# Varying a minibinder against cysteine dioxygenase

The target was cysteine dioxygenase from *Nocardioides*: MTTHSSASSTATSADVPPGLALLPLLQTLREIAADPDLHQLVDLDHPERQSLELRSTPDLQVWLLTWPPGFSTGWHDHGESRGAYATLRGRLTENTWALGDPTPWYVGRGESRAYTTGHVHEVRNETATTALSVHAYAPRLTTMTRYVASRGRLEVVGVEQAGVQL

The starting design was a 69-residue minibinder: MKEFNPDEIAYPARIELERVDENGNVSVIQKDGLLTERGDPYVRWNDIPVPVTHPKYAGQRIRVTRLSR

Structure prediction before any mutation:
């Protein structure tokens, strides 16, 4: 059984306000982060980064991530996905790039970051204890560009597609 | 820029800072902060209250929600 409904669309989308696209993602992230038992799904004493996919559909992907002391993502973006994360334990340092220098932001327990496409950052655990965070991407994360800081700029060093490593 | 006065009555608050860059890319950071009885908002920066008018937050839209009592 097929339903057929034909509608031609020629709308330009240049005027869509980008800020509203983040509210549903933040709401979903906050609801998931409110579960007090998420820490039981990972081993916070493990010396290596753990990544646990909590939810995975084409429209929404959610990860629970551990951050052993000193762990860093390196500089990266999120391709065509909006993203958000919330810190559940410890404190993360998020560096964003401005005018040749990293700008640190501290994202501690109960604090969060959300962003549209084009957000480039590095997230690291500069503390002596393992941190825990939950991350959401909409749509599912499929592409990631990686960068290094060189000569006052972020220079592309790779693009990952399918099987993006968190 | 109004330096935080620790003797002033203040309430816990959620501070949201929104940036829209020149390409239309949006980011928001949500942090714990304070709202004084006079209505002055502060964020914690490495545990130090810093006013939301600090130049580091220039060009960002600020939303403050007082968290109860």
């Amino acid at each position: 059984m097929t339903t057929h409904s034909s509608a031609s669309s020629t709308a330009t989308s240049a005027d869509v306000p980008p800020g509203l696209a983040l509210l549903p993602l933040l709401q979903t992230l906050r609801e998931i982060a409110a579960d007090p038992d998420l820490h039981q799904l990972v081993d916070l004493d493990h010396p290596e980064r753990q990544s646990l996919e909590l939810r995975s559909t084409p429209d929404l992907q959610v990860w629970l991530l551990t951050w052993p002391p000193g762990f860093s993502t390196g500089w990266h973006d999120h391709g065509e996905s909006r993203g958000a994360y919330a810190t559940l334990r410890g404190r993360l340092t998020e560096n964003t790039w401005a005018l040749g220098d990293p700008t640190p932001w501290y994202v501690g327990r109960g604090e969060s970051r959300a962003y549209t496409t084009g957000h480039v950052h590095e997230v690291r655990n500069e503390t002596a204890t393992t941190a825990l965070s939950v991350h959401a991407y909409a749509p599912r994360l499929t592409t990631m560009t990686r960068y290094v800081a060189s000569r006052g700029r972020l220079e592309v060093v790779g693009v990952e597609q399918a099987g993006v490593q968190l | 820029m109004k330096e935080f006065n620790p003797d002033e009555i203040a309430y816990p608050a959620r501070i949201e800072l929104e940036r829209v860059d020149e390409n239309g890319n949006v980011s928001v950071i949500q942090k714990d902060g304070l709202l004084t009885e006079r209505g002055d908002p502060y964020v914690r920066w490495n545990d130090i209250p810093v006013p939301v008018t600090h130049p580091k937050y220039a060009g960002q839209r600020i939303r403050v929600t007082r968290l109860s009592r």

The site centred on the target's strand residues P104–V107 and G110–Y115, with R91 and the helical residues P18, L22 and L26 nearby. The binder's second strand paired with the target through backbone hydrogen bonds to S112, A114 and T116. All structures and binding effects here were computed, not measured.

Each candidate was made from, and compared with, the incumbent: the best design so far.

## 1. R14→D/K31→R/N46→Q

These replacements were predicted to destabilize the complex. On the first strand, D14 turned a repulsion from target R30 into a salt bridge, and R31 preserved lysine's contacts. However, loop residue Q46 lost the hydrogen bond to target R91, and the binder shifted. A new salt bridge did not guarantee a better design.

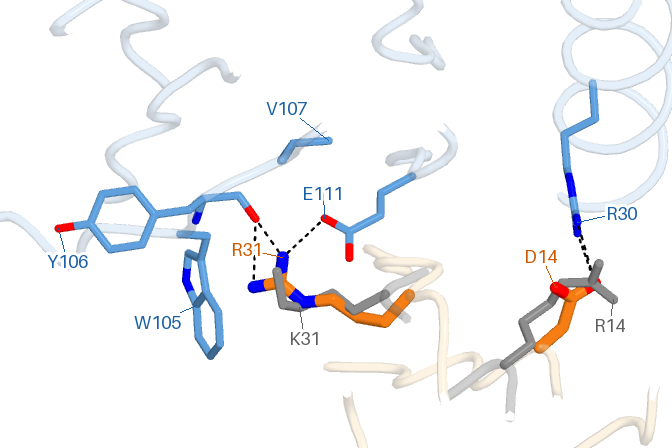
K31→R and R14→D near target R30, Y106 and E111, with old side chains gray, new ones orange and target residues blue. These views use one predicted model apiece and draw its polar contacts as dashes; the discussion ignores those that don't recur across predictions.

## 2. V28→S/I29→M/Q30→K

This candidate was expected to finish far behind the incumbent. It altered the middle of the pairing strand, and no reliable binding arrangement emerged. Lysine may have been repelled by target R30, formerly glutamine's hydrogen-bond partner, but no contacts were available to check that.

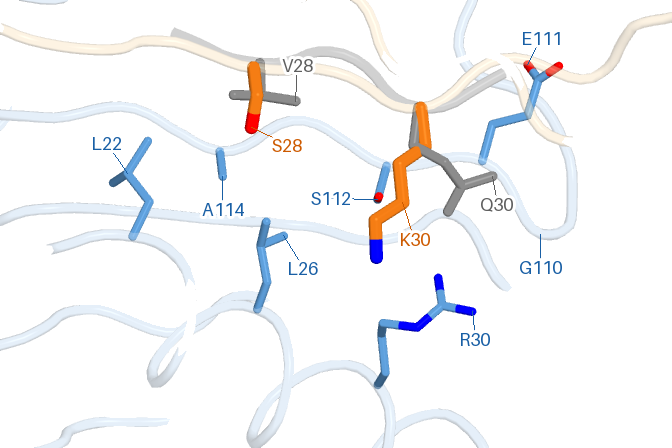
V28→S and Q30→K laid onto the earlier pose, near target R30, S112 and A114.

## 3. Q30→I

Q30→I made the binder a better predicted partner and was carried forward. Glutamine had hydrogen-bonded to target R30 and the backbone of G110. Isoleucine gave up both bonds, kept the backbone pairing with target S112 and settled against target L26. Covering that leucine with a nonpolar, strand-favoring side chain was apparently worth more.

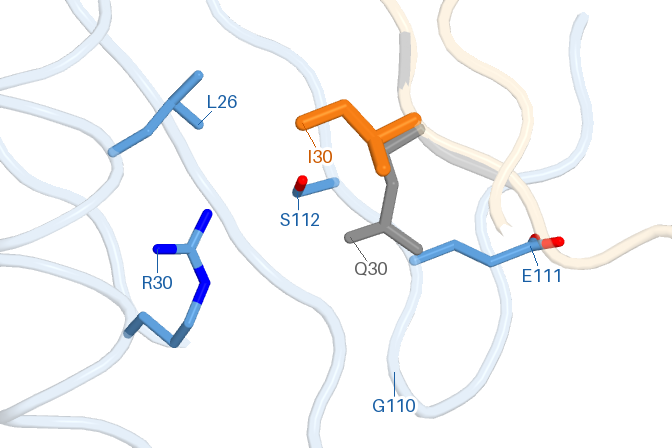
Q30→I among target L26, R30, G110 and S112.

## 4. I30→N

With I30→N, modelled binding dropped sharply. The binder adopted a different pose, trading this residue's contacts with target L26 and S112 for G110 and E111. A short polar side chain probably could not anchor the strand as isoleucine had.

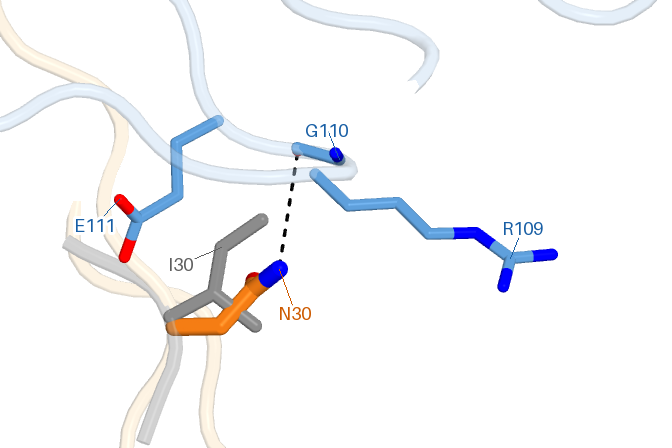
I30→N near target R109, G110 and E111, with the old binder laid onto the new pose.

## 5. V28→I

V28→I was predicted to preserve affinity. The larger side chain reached target L22 while the backbone stayed paired with target A114. The extra nonpolar contact brought no clear benefit, so valine stayed.

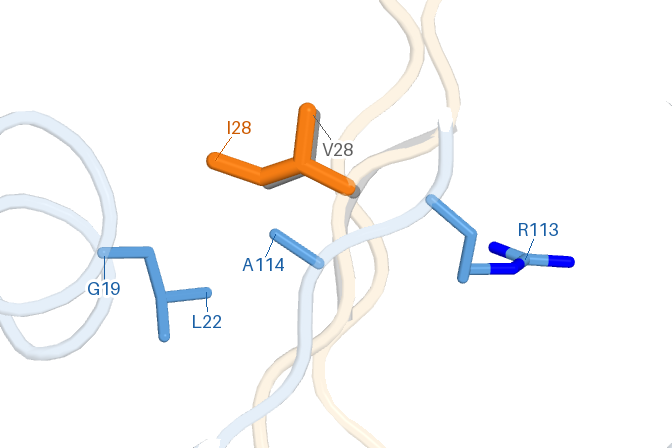
V28→I beside target L22 and A114.

## 6. I29→E/D32→L/N46→I

After these replacements, the binder was predicted to hold on far more loosely, and it could not be placed with confidence. I29 had rested against target W105 and R113, while N46 had hydrogen-bonded to target R91. Putting charge beside the tryptophan and removing the arginine's polar partner could both have hurt.

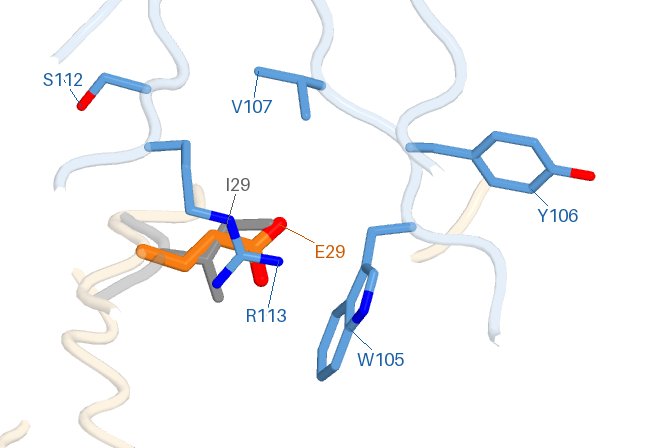
I29→E laid onto the earlier pose, near target W105 and R113.

## 7. V26→L/I29→F/Y57→M

The computed outcome of this trio was a less stable complex. Binder L26 exchanged target P18 for L22, and F29 additionally reached target V107, but loop residue M57 lost tyrosine's contact with target W105. The pose shifted, perhaps to accommodate the bulkier strand residues.

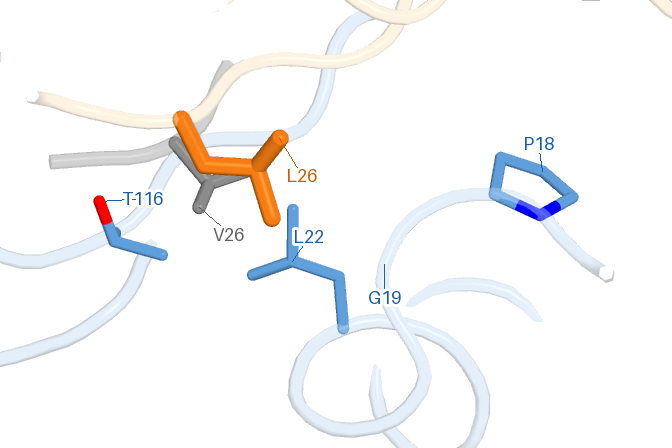
V26→L among target P18, L22 and T116.

## 8. D32→N/R44→L/N46→D

This candidate came out ahead in the prediction and became the incumbent. N32 removed a negative charge beside target E111, lay against that residue and hydrogen-bonded to the backbone of target R109. D46 turned the hydrogen bond with target R91 into a salt bridge, while L44, on the third strand, only grazed target E111. Better charge matching was a plausible explanation, though no replacement was tested alone.

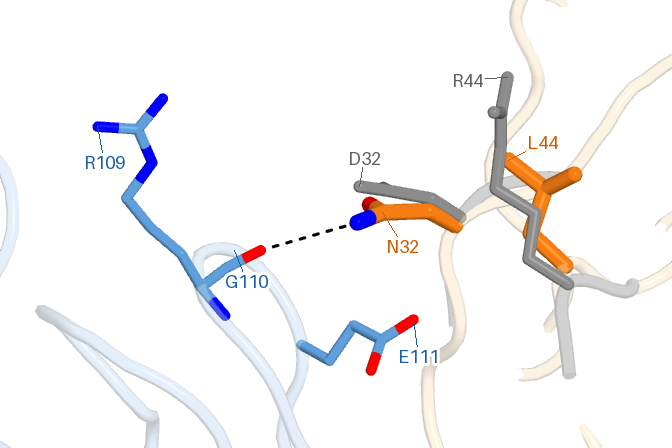
D32→N and R44→L near target R109, G110 and E111.

## 9. K31→N/W45→L/D46→W

These replacements made predicted binding far worse, leaving no dependable pose. They removed the charges that had paired with target E111 and R91, along with the third-strand tryptophan that had covered target W105 and Y106. The cost of each loss could not be separated.

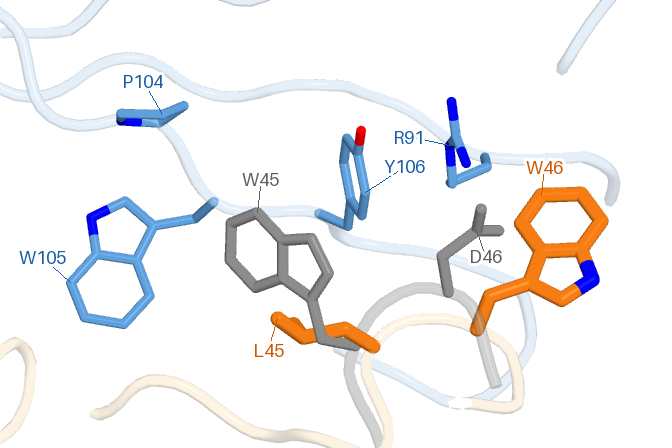
D46→W and W45→L laid onto the earlier pose, near target R91, W105 and Y106.

## 10. N25→Q/K56→I/Y57→E

With this set, modelled binding fell. Q25 leaned more firmly on target G118, but neither new loop residue kept a consistent contact. Since K56 had been marginal already, the likelier cost was losing the Y57 ring against target W105.

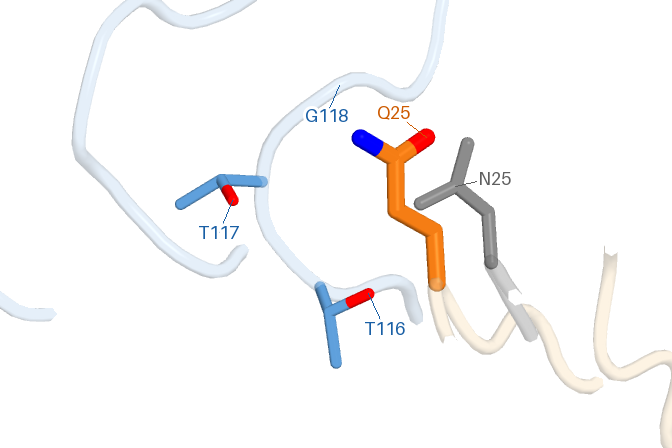
N25→Q beside target T116, T117 and G118.

## 11. K31→V

K31→V was computed to be neutral for affinity, and lysine was retained. Valine still sat against target E111 but lost the salt bridge to it and the hydrogen bond to target Y106's backbone. Those bonds may have added little, as often happens where water competes for polar groups.

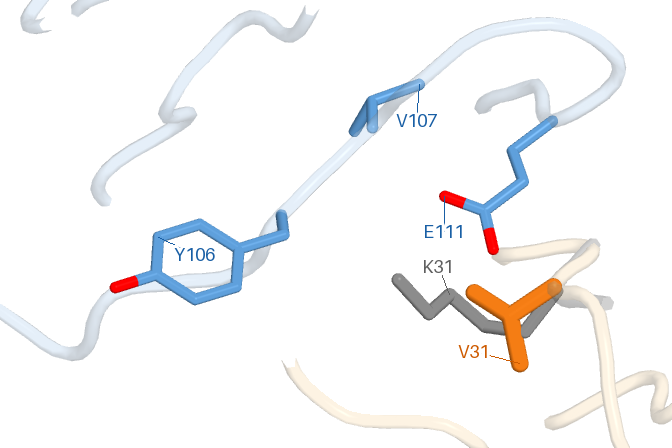
K31→V near target Y106, V107 and E111.

## 12. K31→L

After K31→L, the predicted grip was about as tight as before, so the incumbent stood. Leucine likewise touched target E111 without lysine's polar bonds, again suggesting that positive charge was optional here. Binder W45 also lost its packing against target W105 and Y106, at no evident cost.

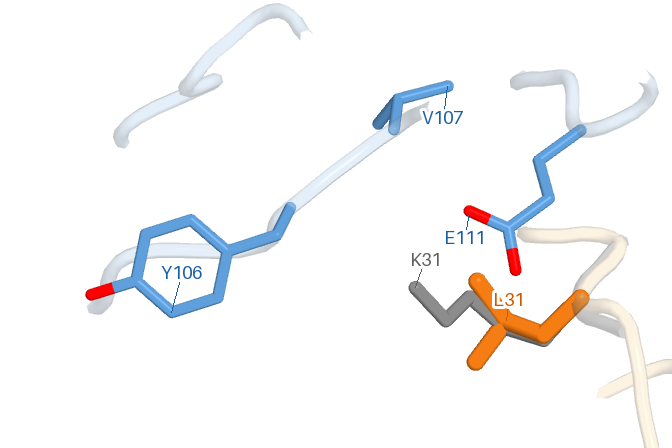
K31→L near target Y106, V107 and E111.

## 13. S27→M/I30→Q/W45→R

Together, these replacements strongly destabilized the modelled complex. M27 moved from target Y115 to H119. Q30 still touched target L26 and added hydrogen bonds to target R30 and S112, but glutamine had already ranked below isoleucine here. R45 only brushed target Y106, so losing tryptophan's broad ring probably added to the damage.

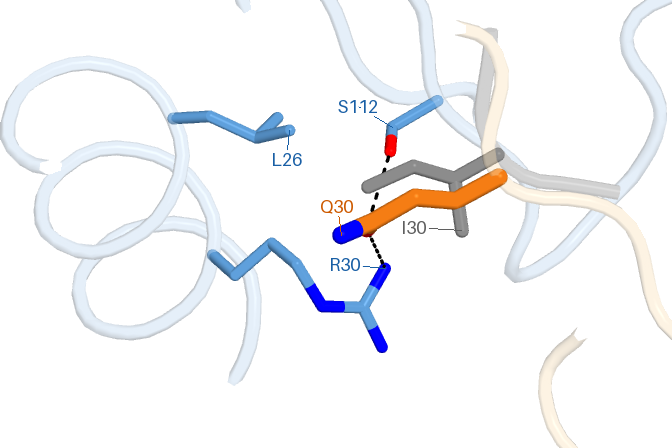
I30→Q among target L26, R30 and S112.

## 14. E18→M/I29→E/Q60→Y

The prediction placed this candidate far behind the incumbent. E29 formed a salt bridge with target R113, and loop residue Y60 lay against target W105. Yet M18 lost the first strand's hydrogen bond to target G19, the pose shifted, and binder W45 left target W105 and Y106. A carboxylate beside the target's tryptophan may have cost more than the bridge repaid.

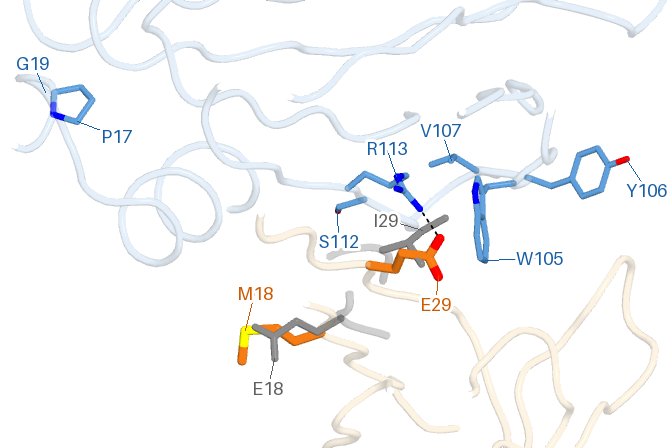
I29→E and E18→M near target G19, W105 and R113.

## 15. V26→F/V28→W/K31→E

This combination made the binder a far poorer predicted partner. In a different pose, W28 met target W105 and E111, F26 lost the backbone pairing with target T116, and E31 ended up away from target E111. Oversized rings and charge repulsion could each have displaced the strand.

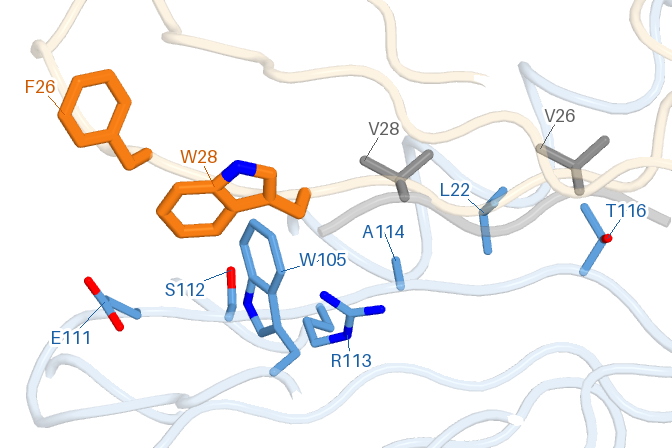
V28→W and V26→F with target W105, E111, A114 and T116.

## 16. K31→E/D46→E/K56→A

Modelled binding declined with these replacements. The binder again docked differently, with E31 at target P18 and G19, A56 at target P17, and E46 detached from target R91. Because neutral residues had been tolerated at position 31, repulsion from target E111 seemed a likelier contributor than losing lysine.

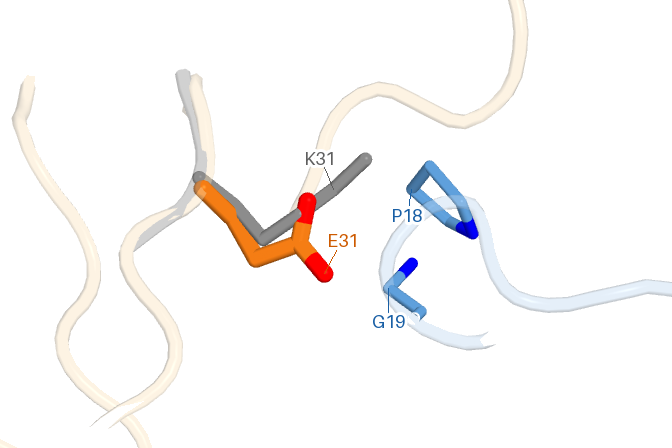
K31→E near target P18 and G19, with the old binder laid onto the new pose.

## 17. V26→P

V26→P was predicted to lower affinity. Packing against target P18 and T116 persisted, as did hydrogen bonding to T116, so the contacts did not explain the result. Proline's constrained backbone and missing amide hydrogen generally suit strands poorly, which may have mattered.

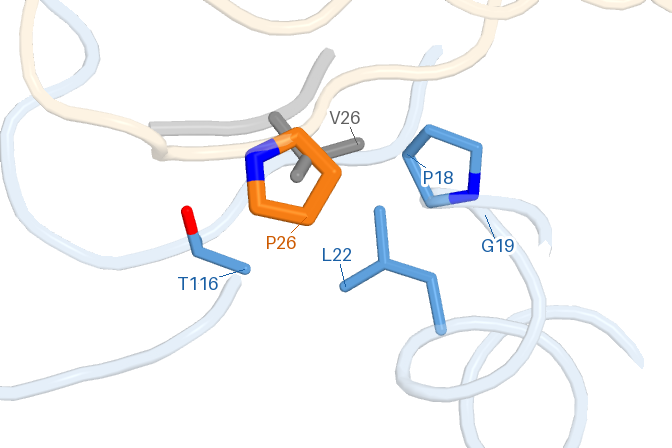
V26→P beside target P18 and T116.

## 18. I29→M

After I29→M, the binder was expected to hold on about as tightly, and isoleucine stayed. Methionine kept the contacts with target W105 and R113, suggesting that another nonpolar chain could serve here. Elsewhere, binder S27 gained a hydrogen bond to target R113, while W45 lost its aromatic contacts.

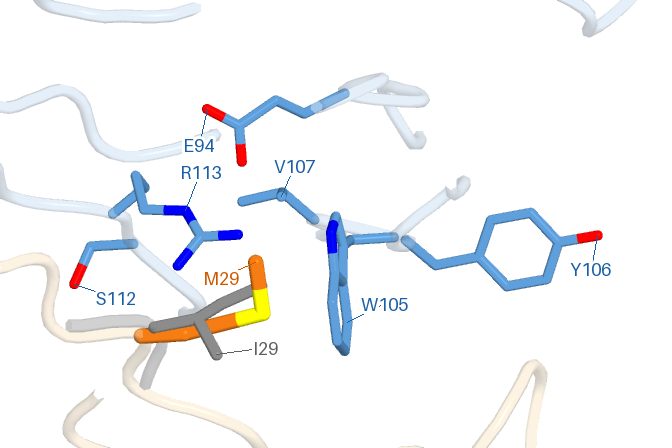
I29→M near target W105, V107 and R113.

## 19. N32→W/K56→R/Y57→W

These replacements stabilized the predicted complex and were kept. W32 preserved the hydrogen bonds to target R109 and E111 while extending its packing to target G110. W57 took over tyrosine's place against target W105, and R56 made no lasting contact. The larger rings plausibly covered more surface, although the gain belonged to the set as a whole.

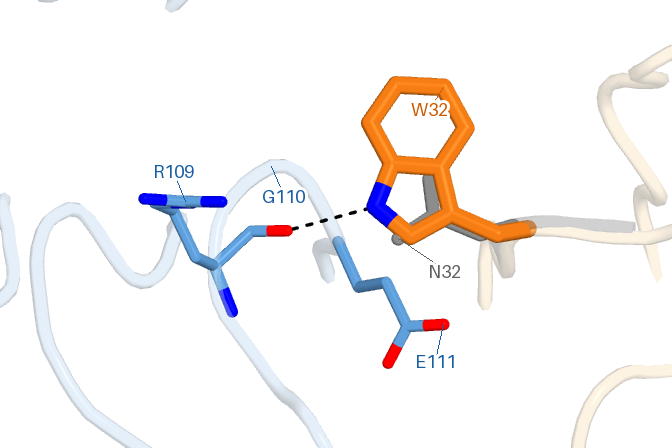
N32→W beside target R109, G110 and E111.

## The best design and what the target wants

Candidate 19 was the best overall, with predicted binding far better than the start's. It carried Q30→I/D32→W/R44→L/N46→D/K56→R/Y57→W.

Its sequence was: MKEFNPDEIAYPARIELERVDENGNVSVIIKWGLLTERGDPYVLWDDIPVPVTHPRWAGQRIRVTRLSR

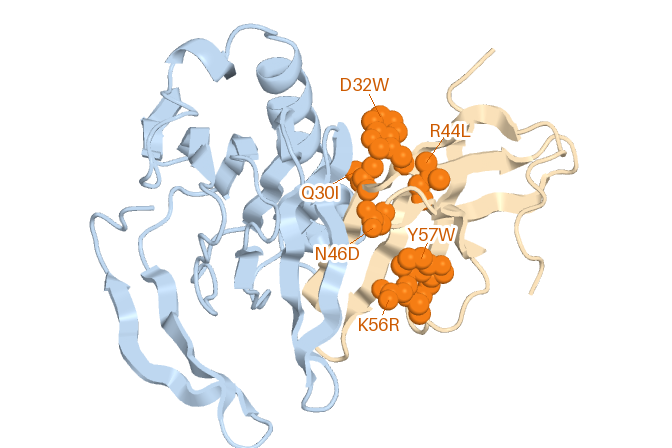
The final complex, with the target pale blue, the binder pale orange and side chains that differ from the start as orange spheres.

The predictions favored a binder strand whose positions 26, 28 and 30 paired with the backbone of target T116, A114 and S112. Valine suited 26, and valine or isoleucine suited 28. Isoleucine at 30, against target L26, gave the only gain traced to a single replacement. Position 29 accepted isoleucine or methionine against target W105 and R113, while 31 accepted lysine, valine or leucine.

Around that strand, the favored designs had aromatic rings at 45 and 57 against the target's W105–Y106 patch, aspartate at 46 facing target R91, and uncharged asparagine or tryptophan at 32 beside target E111. These preferences rested on combined replacements and were therefore less certain.

The predictions argued against proline at 26 and polar residues at 30. More tentatively, they disfavored glutamate at 29 or 31, bulky rings at 26 and 28, and removing the aromatics at 45 or 57. Neither candidate that gained a salt bridge while shifting the pose came out ahead.